The target was a type II toxin-antitoxin system VapC family toxin from an Alphaproteobacteria bacterium.

Target sequence: MRLLVDTHALLWWLTDNPRLSYAAEAAIADPDNDVFVSACIGYEIAYKQRLGRLPALPESLTRRLEREGIGAMPVSLGHALAAAALPGPHRDPWDRIMMAQALAEHCHVVTVDRVFADYNVPVLW

Starting nanobody, numbered sequentially along the chain: QVQLVESGGGLVQAGGSLRLSCAASGFTVSNSLAYWYRQAPGKEREWVAAIKGKDDRAEYADSVKGRFTISRDNAKNTVYLQMNSLKPEDTAVYYCYVKKDGRYWGQGTQVTVSA

Modelled complex:
């Protein structure tokens, strides 16, 4: 299964936070799954950390993802254009990019947020 | 070398009981987050039970609540799953998963419940 992990689920995974659902925990940990994060999530995390709105990690996000075996999915121009074109009112650009990437790259999104299902994106939680 | 080894699986008639063991070596299970998952053929791995934190609070999937009990014996460095009132739907490979300083899966033990 191909998984695209959202910002909260990734942070909860990296910090062993019990708010991560049992299904998400097993899916990310399963060696048979291909686990990714969007490059746009990297921007969101790093920017919020710079502003003091998220805690710093002990090591860089890039090194941590490599050690966890989590791939970084680049945002293509195609992804960005598709994200802008998604029908419906949701305004969060990071979510819209992830929705477009998940549809294009055939991923389930690991997220507690039900809005992804409203855009016909497969969700795991 | 860190290892989790499940045991206690087997064939049992519906209504019967089994006790699964998950023995840890190379680290201690005390104060760990410990979980049991299961996977039936052709299905995704699903959560069954968790034992969390220093107070050993247990949580269960709705499908097993009241029938299964997770526990931890720190002296034996082992996590258990007591499975009672077994049903054919409980047939699966059962996996132990433990989080502490790392994340560890066991190799799994087969449980088969005959009608």
């Amino acid at each position: 299964m191909r998984l695209l992990v959202d910002t909260h689920a990734l942070l909860w995974w990296l910090t062993d936070n019990p708010r991560l659902s049992y299904a998400a925990e097993a899916a990310i940990a399963d060696p048979d799954n291909d686990v990714f994060v969007s490059a746009c999530i990297g921007y969101e995390i790093a920017y919020k950390q710079r502003l003091g709105r998220l805690p710093a990690l002990p090591e860089s996000l890039t090194r941590r993802l490599e050690r966890e075996g989590i791939g970084a999915m680049p945002v293509s121009l195609g992804h960005a254009l598709a994200a802008a074109a998604l029908p419906g009112p949701h305004r969060d650009p990071w979510d819209r990019i992830m929705m477009a990437q998940a549809l294009a790259e055939h991923c389930h999104v690991v997220t507690v947020d039900r809005v992804f299902a409203d855009y016909n994106v497969p969700v795991l939680w | 070398q860190v290892q989790l080894v499940e045991s206690g699986g087997g064939l049992v008639q519906a209504g019967g009981s089994l006790r699964l063991s998950c023995a840890a070596s190379g680290f201690t299970v005390s104060n760990s987050l410990a979980y049991w998952y299961r996977q039936a053929p052709g299905k995704e791995r699903e959560w069954v039970a968790a034992i969390k934190g220093k107070d050993d609070r247990a949580e269960y999937a709705d499908s097993v609540k009241g029938r299964f009990t997770i526990s931890r014996d720190n002296a034996k460095n082992t996590v258990y799953l007591q499975m009672n009132s077994l049903k054919p739907e409980d047939t699966a490979v059962y996996y132990c998963y433990v989080k502490k300083d790392g994340r560890y899966w066991g190799q799994g033990t087969q449980v088969t419940v005959s009608a």

All structures and binding effects here came from calculation, not experiment.

The first mutant of the nanobody was Tyr35→Thr + Lys52→Ile. Tyr35 in CDR1 and Lys52 in CDR2 both lay against the target's Tyr22, and the lysine also hydrogen-bonded to it. The pair was predicted to bind worse than the starting design, which remained the reference, the best design so far. No reliable bound structure emerged. Shorter side chains may have left the target's ring poorly enclosed, but neither replacement could be blamed individually.

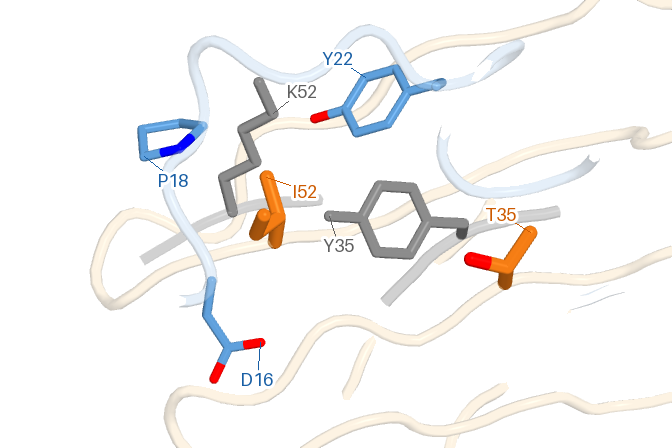
Tyr35→Thr + Lys52→Ile near the target's Asp16, Pro18 and Tyr22, with old side chains gray, new ones orange and target residues blue. In every panel, a dashed line is a polar contact in that particular model; only those that persist from model to model count as bonds in the text.

Tyr97→Leu altered a CDR3 residue that hydrogen-bonded to the target's Glu25 and rested against Glu25 and Ala29, both on a helix. This mutant came out behind in the prediction, and its placement was uncertain. Leucine kept a hydrophobic surface, but probably lacked the reach of tyrosine and had no side-chain donor for the glutamate.

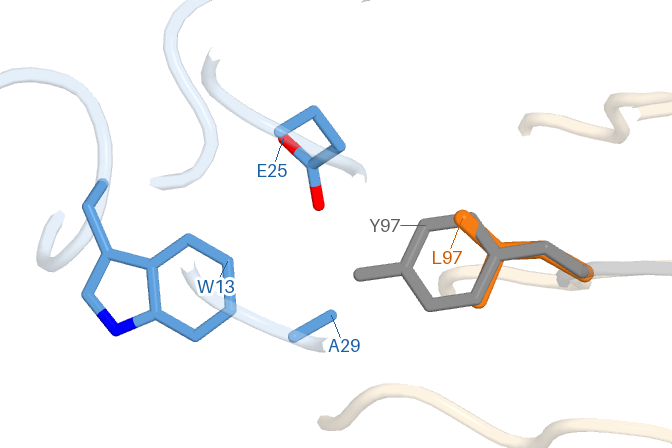
Tyr97→Leu overlaid on the reference pose, beside the target's Trp13, Glu25 and Ala29.

Glu59→Leu + Tyr97→Lys changed the same tyrosine along with a CDR2 glutamate that hydrogen-bonded to the target's Tyr22. The calculation disfavored the combination and gave no dependable pose. Lysine could in principle have paired with the target's Glu25, but any such attraction apparently did not make up for what the two replacements removed.

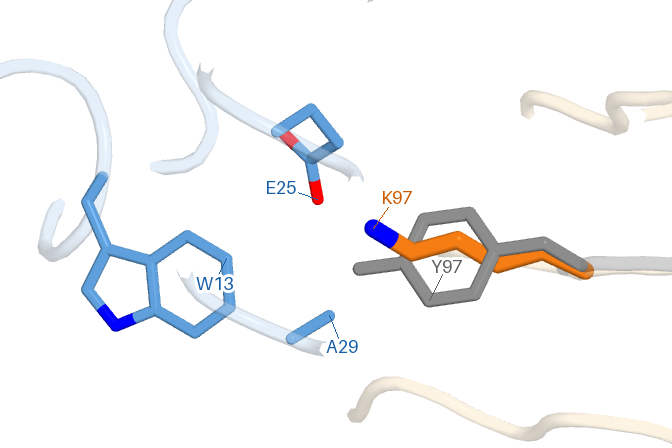
Tyr97→Lys superimposed on the reference pose, with the target's Trp13, Glu25 and Ala29.

Tyr97→Thr put a small hydroxyl-bearing residue in place of the ring that met the target's Glu25 and Ala29. The predicted effect was negative, with the binding geometry unresolved. Threonine's hydroxyl sat much nearer the backbone, so it probably could not reach the same partner.

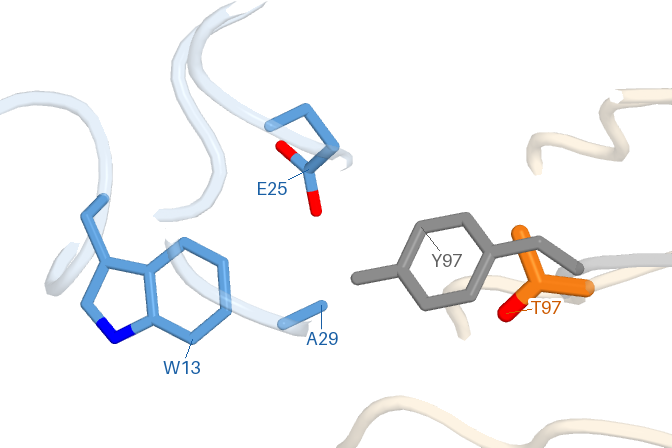
Tyr97→Thr laid onto the reference pose, facing the target's Trp13, Glu25 and Ala29.

Arg103→Phe came next, also in CDR3. The arginine lay against the target's Trp13, hydrogen-bonded to its backbone and formed salt bridges with Asp16 and Glu68, while sitting near the target's like-charged Arg64. The modelled interface improved, and this mutant became the reference. Phe103 packed against the target's Trp13, Ala29 and Glu68, and the binder's Lys99 gained contact with Trp13. Aromatic packing and relief from charge repulsion plausibly outweighed the lost polar bonds, since salt bridges often return little once the cost of shedding water is paid.

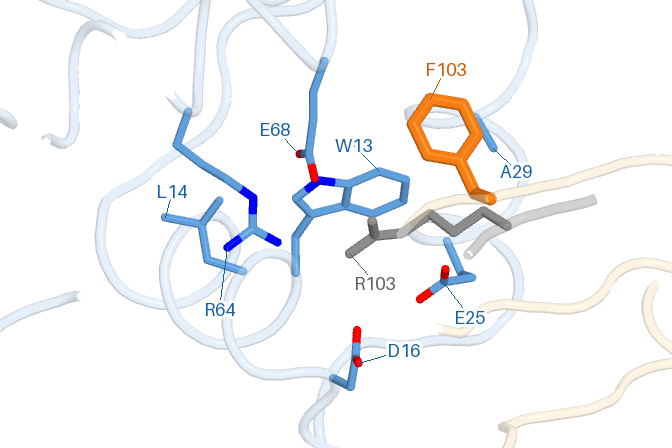
Arg103→Phe among the target's Trp13, Asp16, Ala29, Arg64 and Glu68.

On this new background, Tyr97→Phe removed only the hydroxyl that bonded to the target's Glu25, keeping the ring that touched Glu25 and Ala29. The mutant was predicted to bind far worse and could not be placed with confidence. So small a chemical change pointed to the hydrogen bond itself as important.

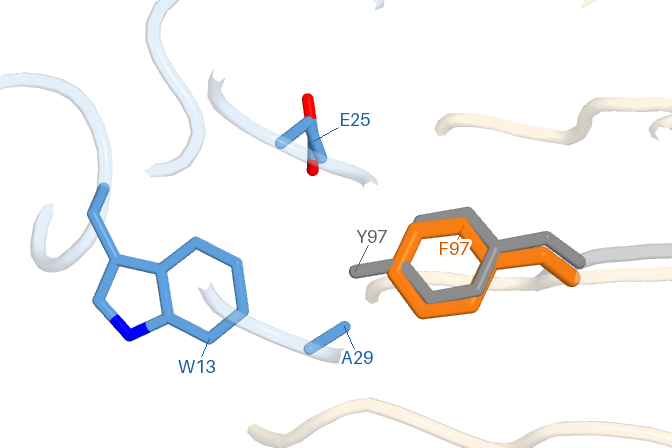
Tyr97→Phe beside the target's Trp13, Glu25 and Ala29.

Tyr97→Asp exchanged that same partner of the target's Glu25 and Ala29 for a short acid. It came out far behind in the prediction, without a trustworthy pose. Besides giving up the ring and the donor, aspartate presumably brought a negative charge toward the target's glutamate.

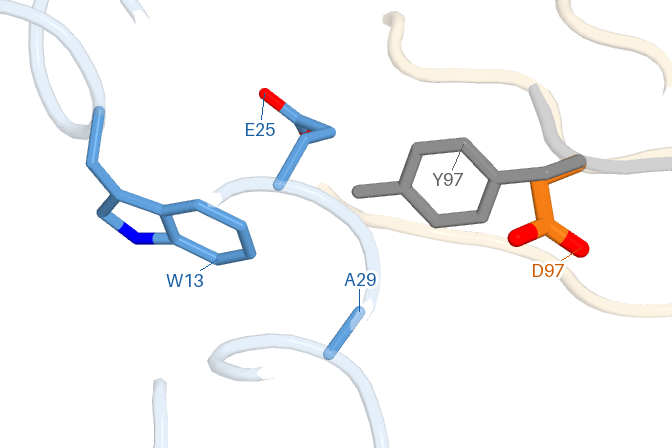
Tyr97→Asp overlaid on the reference pose, near the target's Trp13, Glu25 and Ala29.

Leu33→Glu + Tyr35→Gly changed two CDR1 residues, which touched the target's Asp16 and Tyr22 respectively. The calculation strongly disfavored this mutant and left its orientation unsettled. Glycine offered no side chain for packing, and glutamate may have been repelled by the target's aspartate, but the two effects could not be separated.

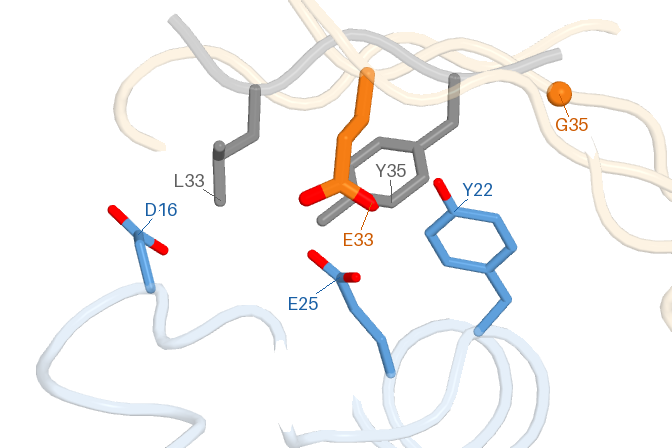
Leu33→Glu + Tyr35→Gly with the target's Asp16, Tyr22 and Glu25.

Tyr97→Arg placed a long, positive side chain where tyrosine had bonded to the target's Glu25 and leaned on Ala29. The predicted effect was strongly negative, and no convincing complex was found. A complementary charge was evidently not enough. The site seemed to need a rigid ring and a precisely placed hydroxyl together.

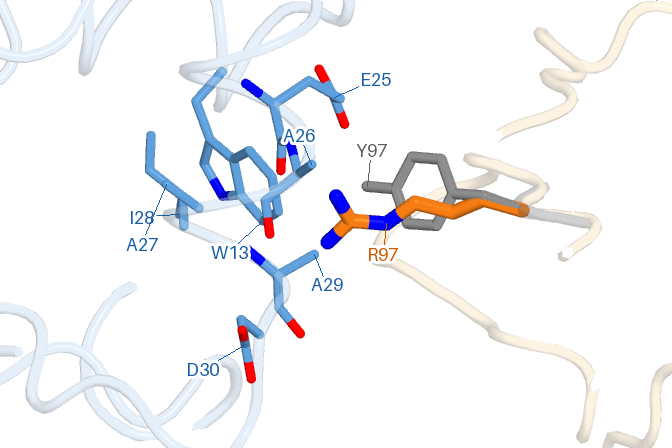
Tyr97→Arg superimposed on the reference pose, with the target's Trp13 and Glu25 through Asp30.

Leu33→His + Ala58→Ile paired a replacement at the leucine touching the target's Asp16 with one at a CDR2 alanine that had no consistent target contact. This mutant came out ahead in the prediction, and both replacements were carried into the reference. His33 still lay against Asp16, while Ile58 made no lasting contact. A polar ring may have suited an acidic neighbor better than leucine did, but the contacts did not explain the gain or show which replacement supplied it.

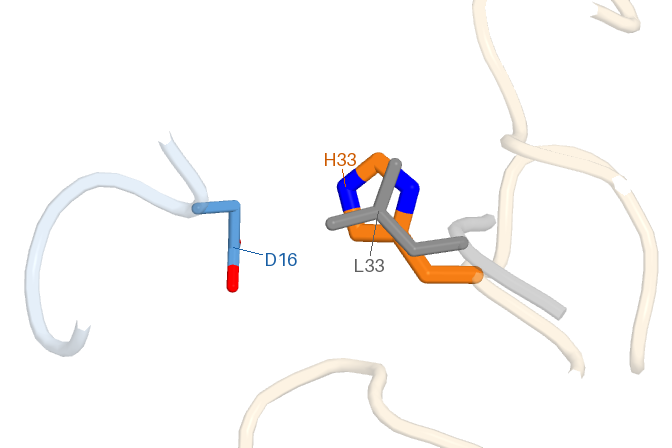
Leu33→His next to the target's Asp16.

Lys99→Phe changed a CDR3 residue that formed salt bridges with the target's Asp16 and Glu25, hydrogen-bonded to the Trp13 backbone and packed against Trp13 and Asp16. The modelled interface deteriorated sharply, leaving no reliable pose. An uncharged ring presumably could not satisfy the cluster of oxygen atoms that had gathered around the lysine's amino group.

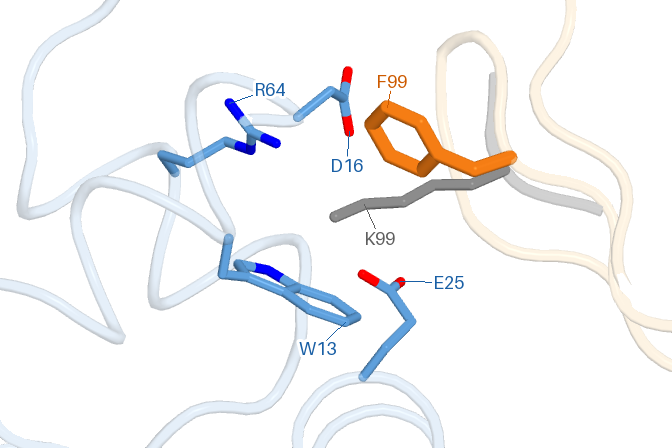
Lys99→Phe laid onto the reference pose, among the target's Trp13, Asp16, Glu25 and Arg64.

Phe103→Gln substituted an amide for the ring that contacted the target's Trp13, Ala29 and Glu68. The mutant was predicted to bind worse. Gln103 still touched Trp13 and Ala29, and it formed a hydrogen bond to Glu68. As with the original arginine, polar bonding here seemed to be worth less than a broad hydrophobic face.

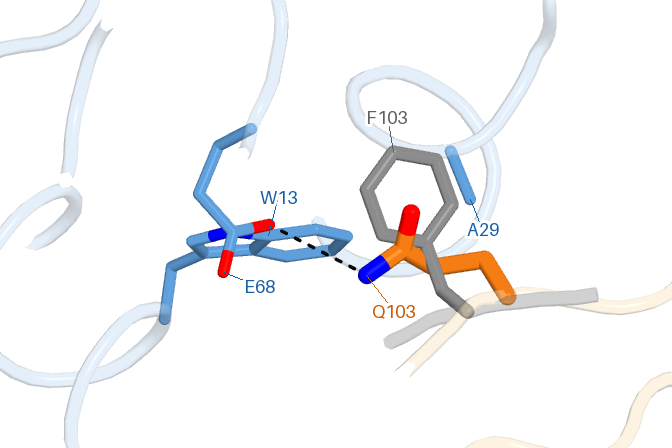
Phe103→Gln against the target's Trp13, Ala29 and Glu68.

Lys99→Ile put a branched hydrocarbon in place of the lysine linking the target's Trp13, Asp16 and Glu25. It was heavily disfavored by the calculation, and its contacts could not be assigned. Aliphatic packing alone probably could not stand in for the lysine's reach and charged tip.

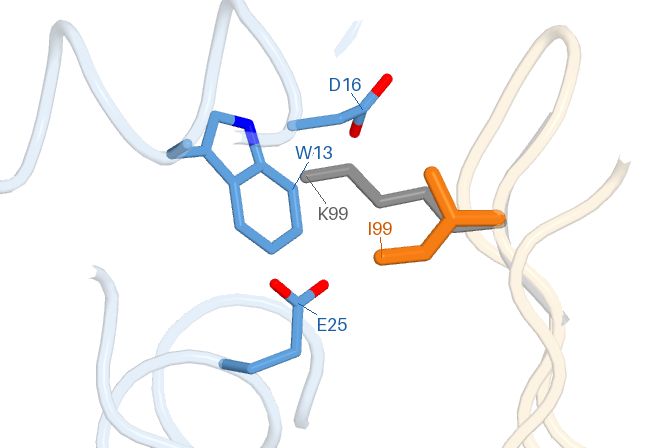
Lys99→Ile overlaid on the reference pose, near the target's Trp13, Asp16 and Glu25.

Tyr35→Phe + Glu59→Met altered two neighbors of the target's Tyr22. The binder's Tyr35 rested on that ring and on Glu25, while Glu59 hydrogen-bonded to Tyr22. The pair fell far behind in the prediction, with no well-defined binding mode. Both replacements removed polar groups while roughly preserving size, suggesting that bulk was not sufficient here, although either could have caused the loss.

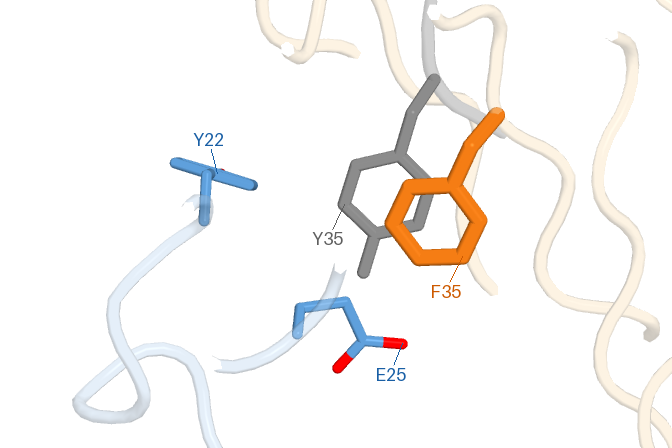
Tyr35→Phe beside the target's Tyr22 and Glu25.

Lys99→Tyr offered a ring and a hydroxyl where lysine had engaged the target's Trp13 backbone, Asp16 and Glu25. Predicted binding was much worse, and the mutant found no secure position. Tyrosine could donate a hydrogen bond but was bulky and neutral, which strengthened the case that the two acids called for a slender cation.

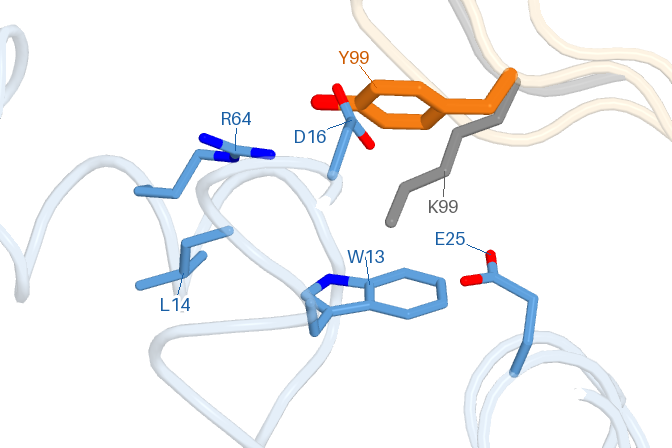
Lys99→Tyr superimposed on the reference pose, with the target's Trp13, Asp16, Glu25 and Arg64.

His33→Asp introduced an acid at the CDR1 position lying against the target's Asp16. The predicted effect was about neutral, and the reference kept histidine. Asp33 sat close to the like charge of Asp16, and the binder's Lys52 lost its packing with the target's Tyr22. These contacts did not explain the tolerance, which cautioned against crediting histidine alone for the earlier gain.

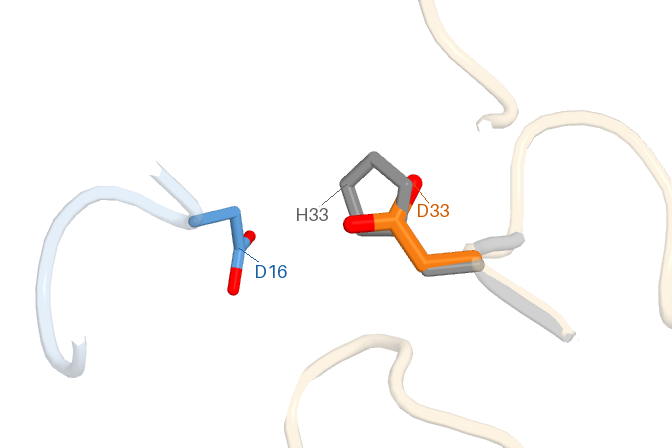
His33→Asp next to the target's Asp16.

Lys52→Arg kept the positive charge of a CDR2 residue that, in the current reference, simply lay against the target's Tyr22. The calculation favored this mutant, making it the new reference. Arg52 traded that contact for a hydrogen bond to the backbone of the target's Asp16 and packing against Pro18. Its longer reach and flat guanidinium group likely let it engage this loop, while other binder residues continued to surround Tyr22.

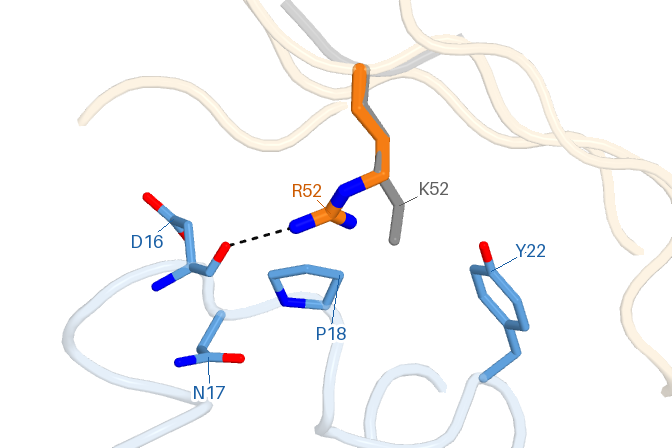
Lys52→Arg with the target's Asp16, Asn17, Pro18 and Tyr22.

His33→Glu + Lys99→Asn changed two residues that touched the target's Asp16, the lysine also bonding to Glu25 and the Trp13 backbone. The modelled interface deteriorated greatly, and no credible pose remained. Losing the lysine was the likelier cause, given the other results at position 99 and the tolerance of aspartate at 33, but this mutant did not isolate it.

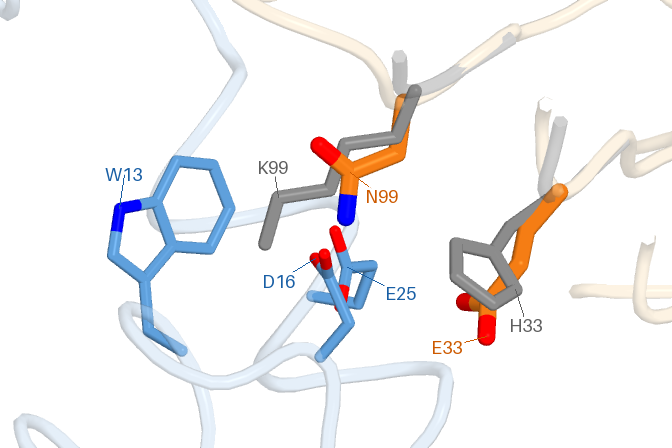
His33→Glu + Lys99→Asn laid onto the reference pose, near the target's Trp13, Asp16 and Glu25.

The best design overall carried Leu33→His + Lys52→Arg + Ala58→Ile + Arg103→Phe. It was predicted to bind far better than the starting nanobody, and its interface was modelled with confidence.

Final sequence: QVQLVESGGGLVQAGGSLRLSCAASGFTVSNSHAYWYRQAPGKEREWVAAIRGKDDRIEYADSVKGRFTISRDNAKNTVYLQMNSLKPEDTAVYYCYVKKDGFYWGQGTQVTVSA

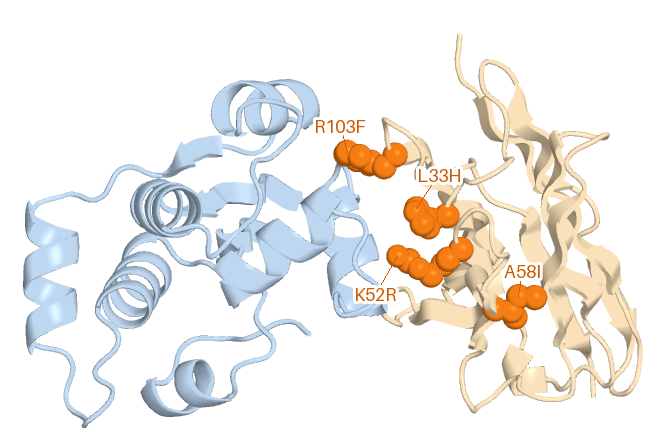
The whole final complex, with the target pale blue, the binder pale orange and side chains that differ from the start as orange spheres.

Against this target, the predictions favored a binder with three distinct chemistries in CDR3. Position 97 needed tyrosine, with its ring against the target's Glu25 and Ala29 and its hydroxyl bonded to Glu25. Position 99 was best served by lysine, bridging the target's Asp16 and Glu25. Position 103 preferred a hydrophobic ring against the target's Trp13 over arginine or glutamine. In CDR2, arginine was favored at 52, where it reached the target's loop at Asp16 and Pro18.

The favored model also enclosed the target's Tyr22 with the binder's Tyr35, Tyr37, Trp47, Ala50 and Glu59, and laid the binder's Trp105 over the target's Ala26 and Ala29. Of these, only positions 35 and 59 were varied, always in double mutants that were disfavored. Position 33 accepted histidine and aspartate about equally, and the role of Ile58 stayed unclear. The predictions argued against removing the hydroxyl at 97, neutralizing 99, making 103 polar, or stripping bulk and polar groups from around the target's Tyr22.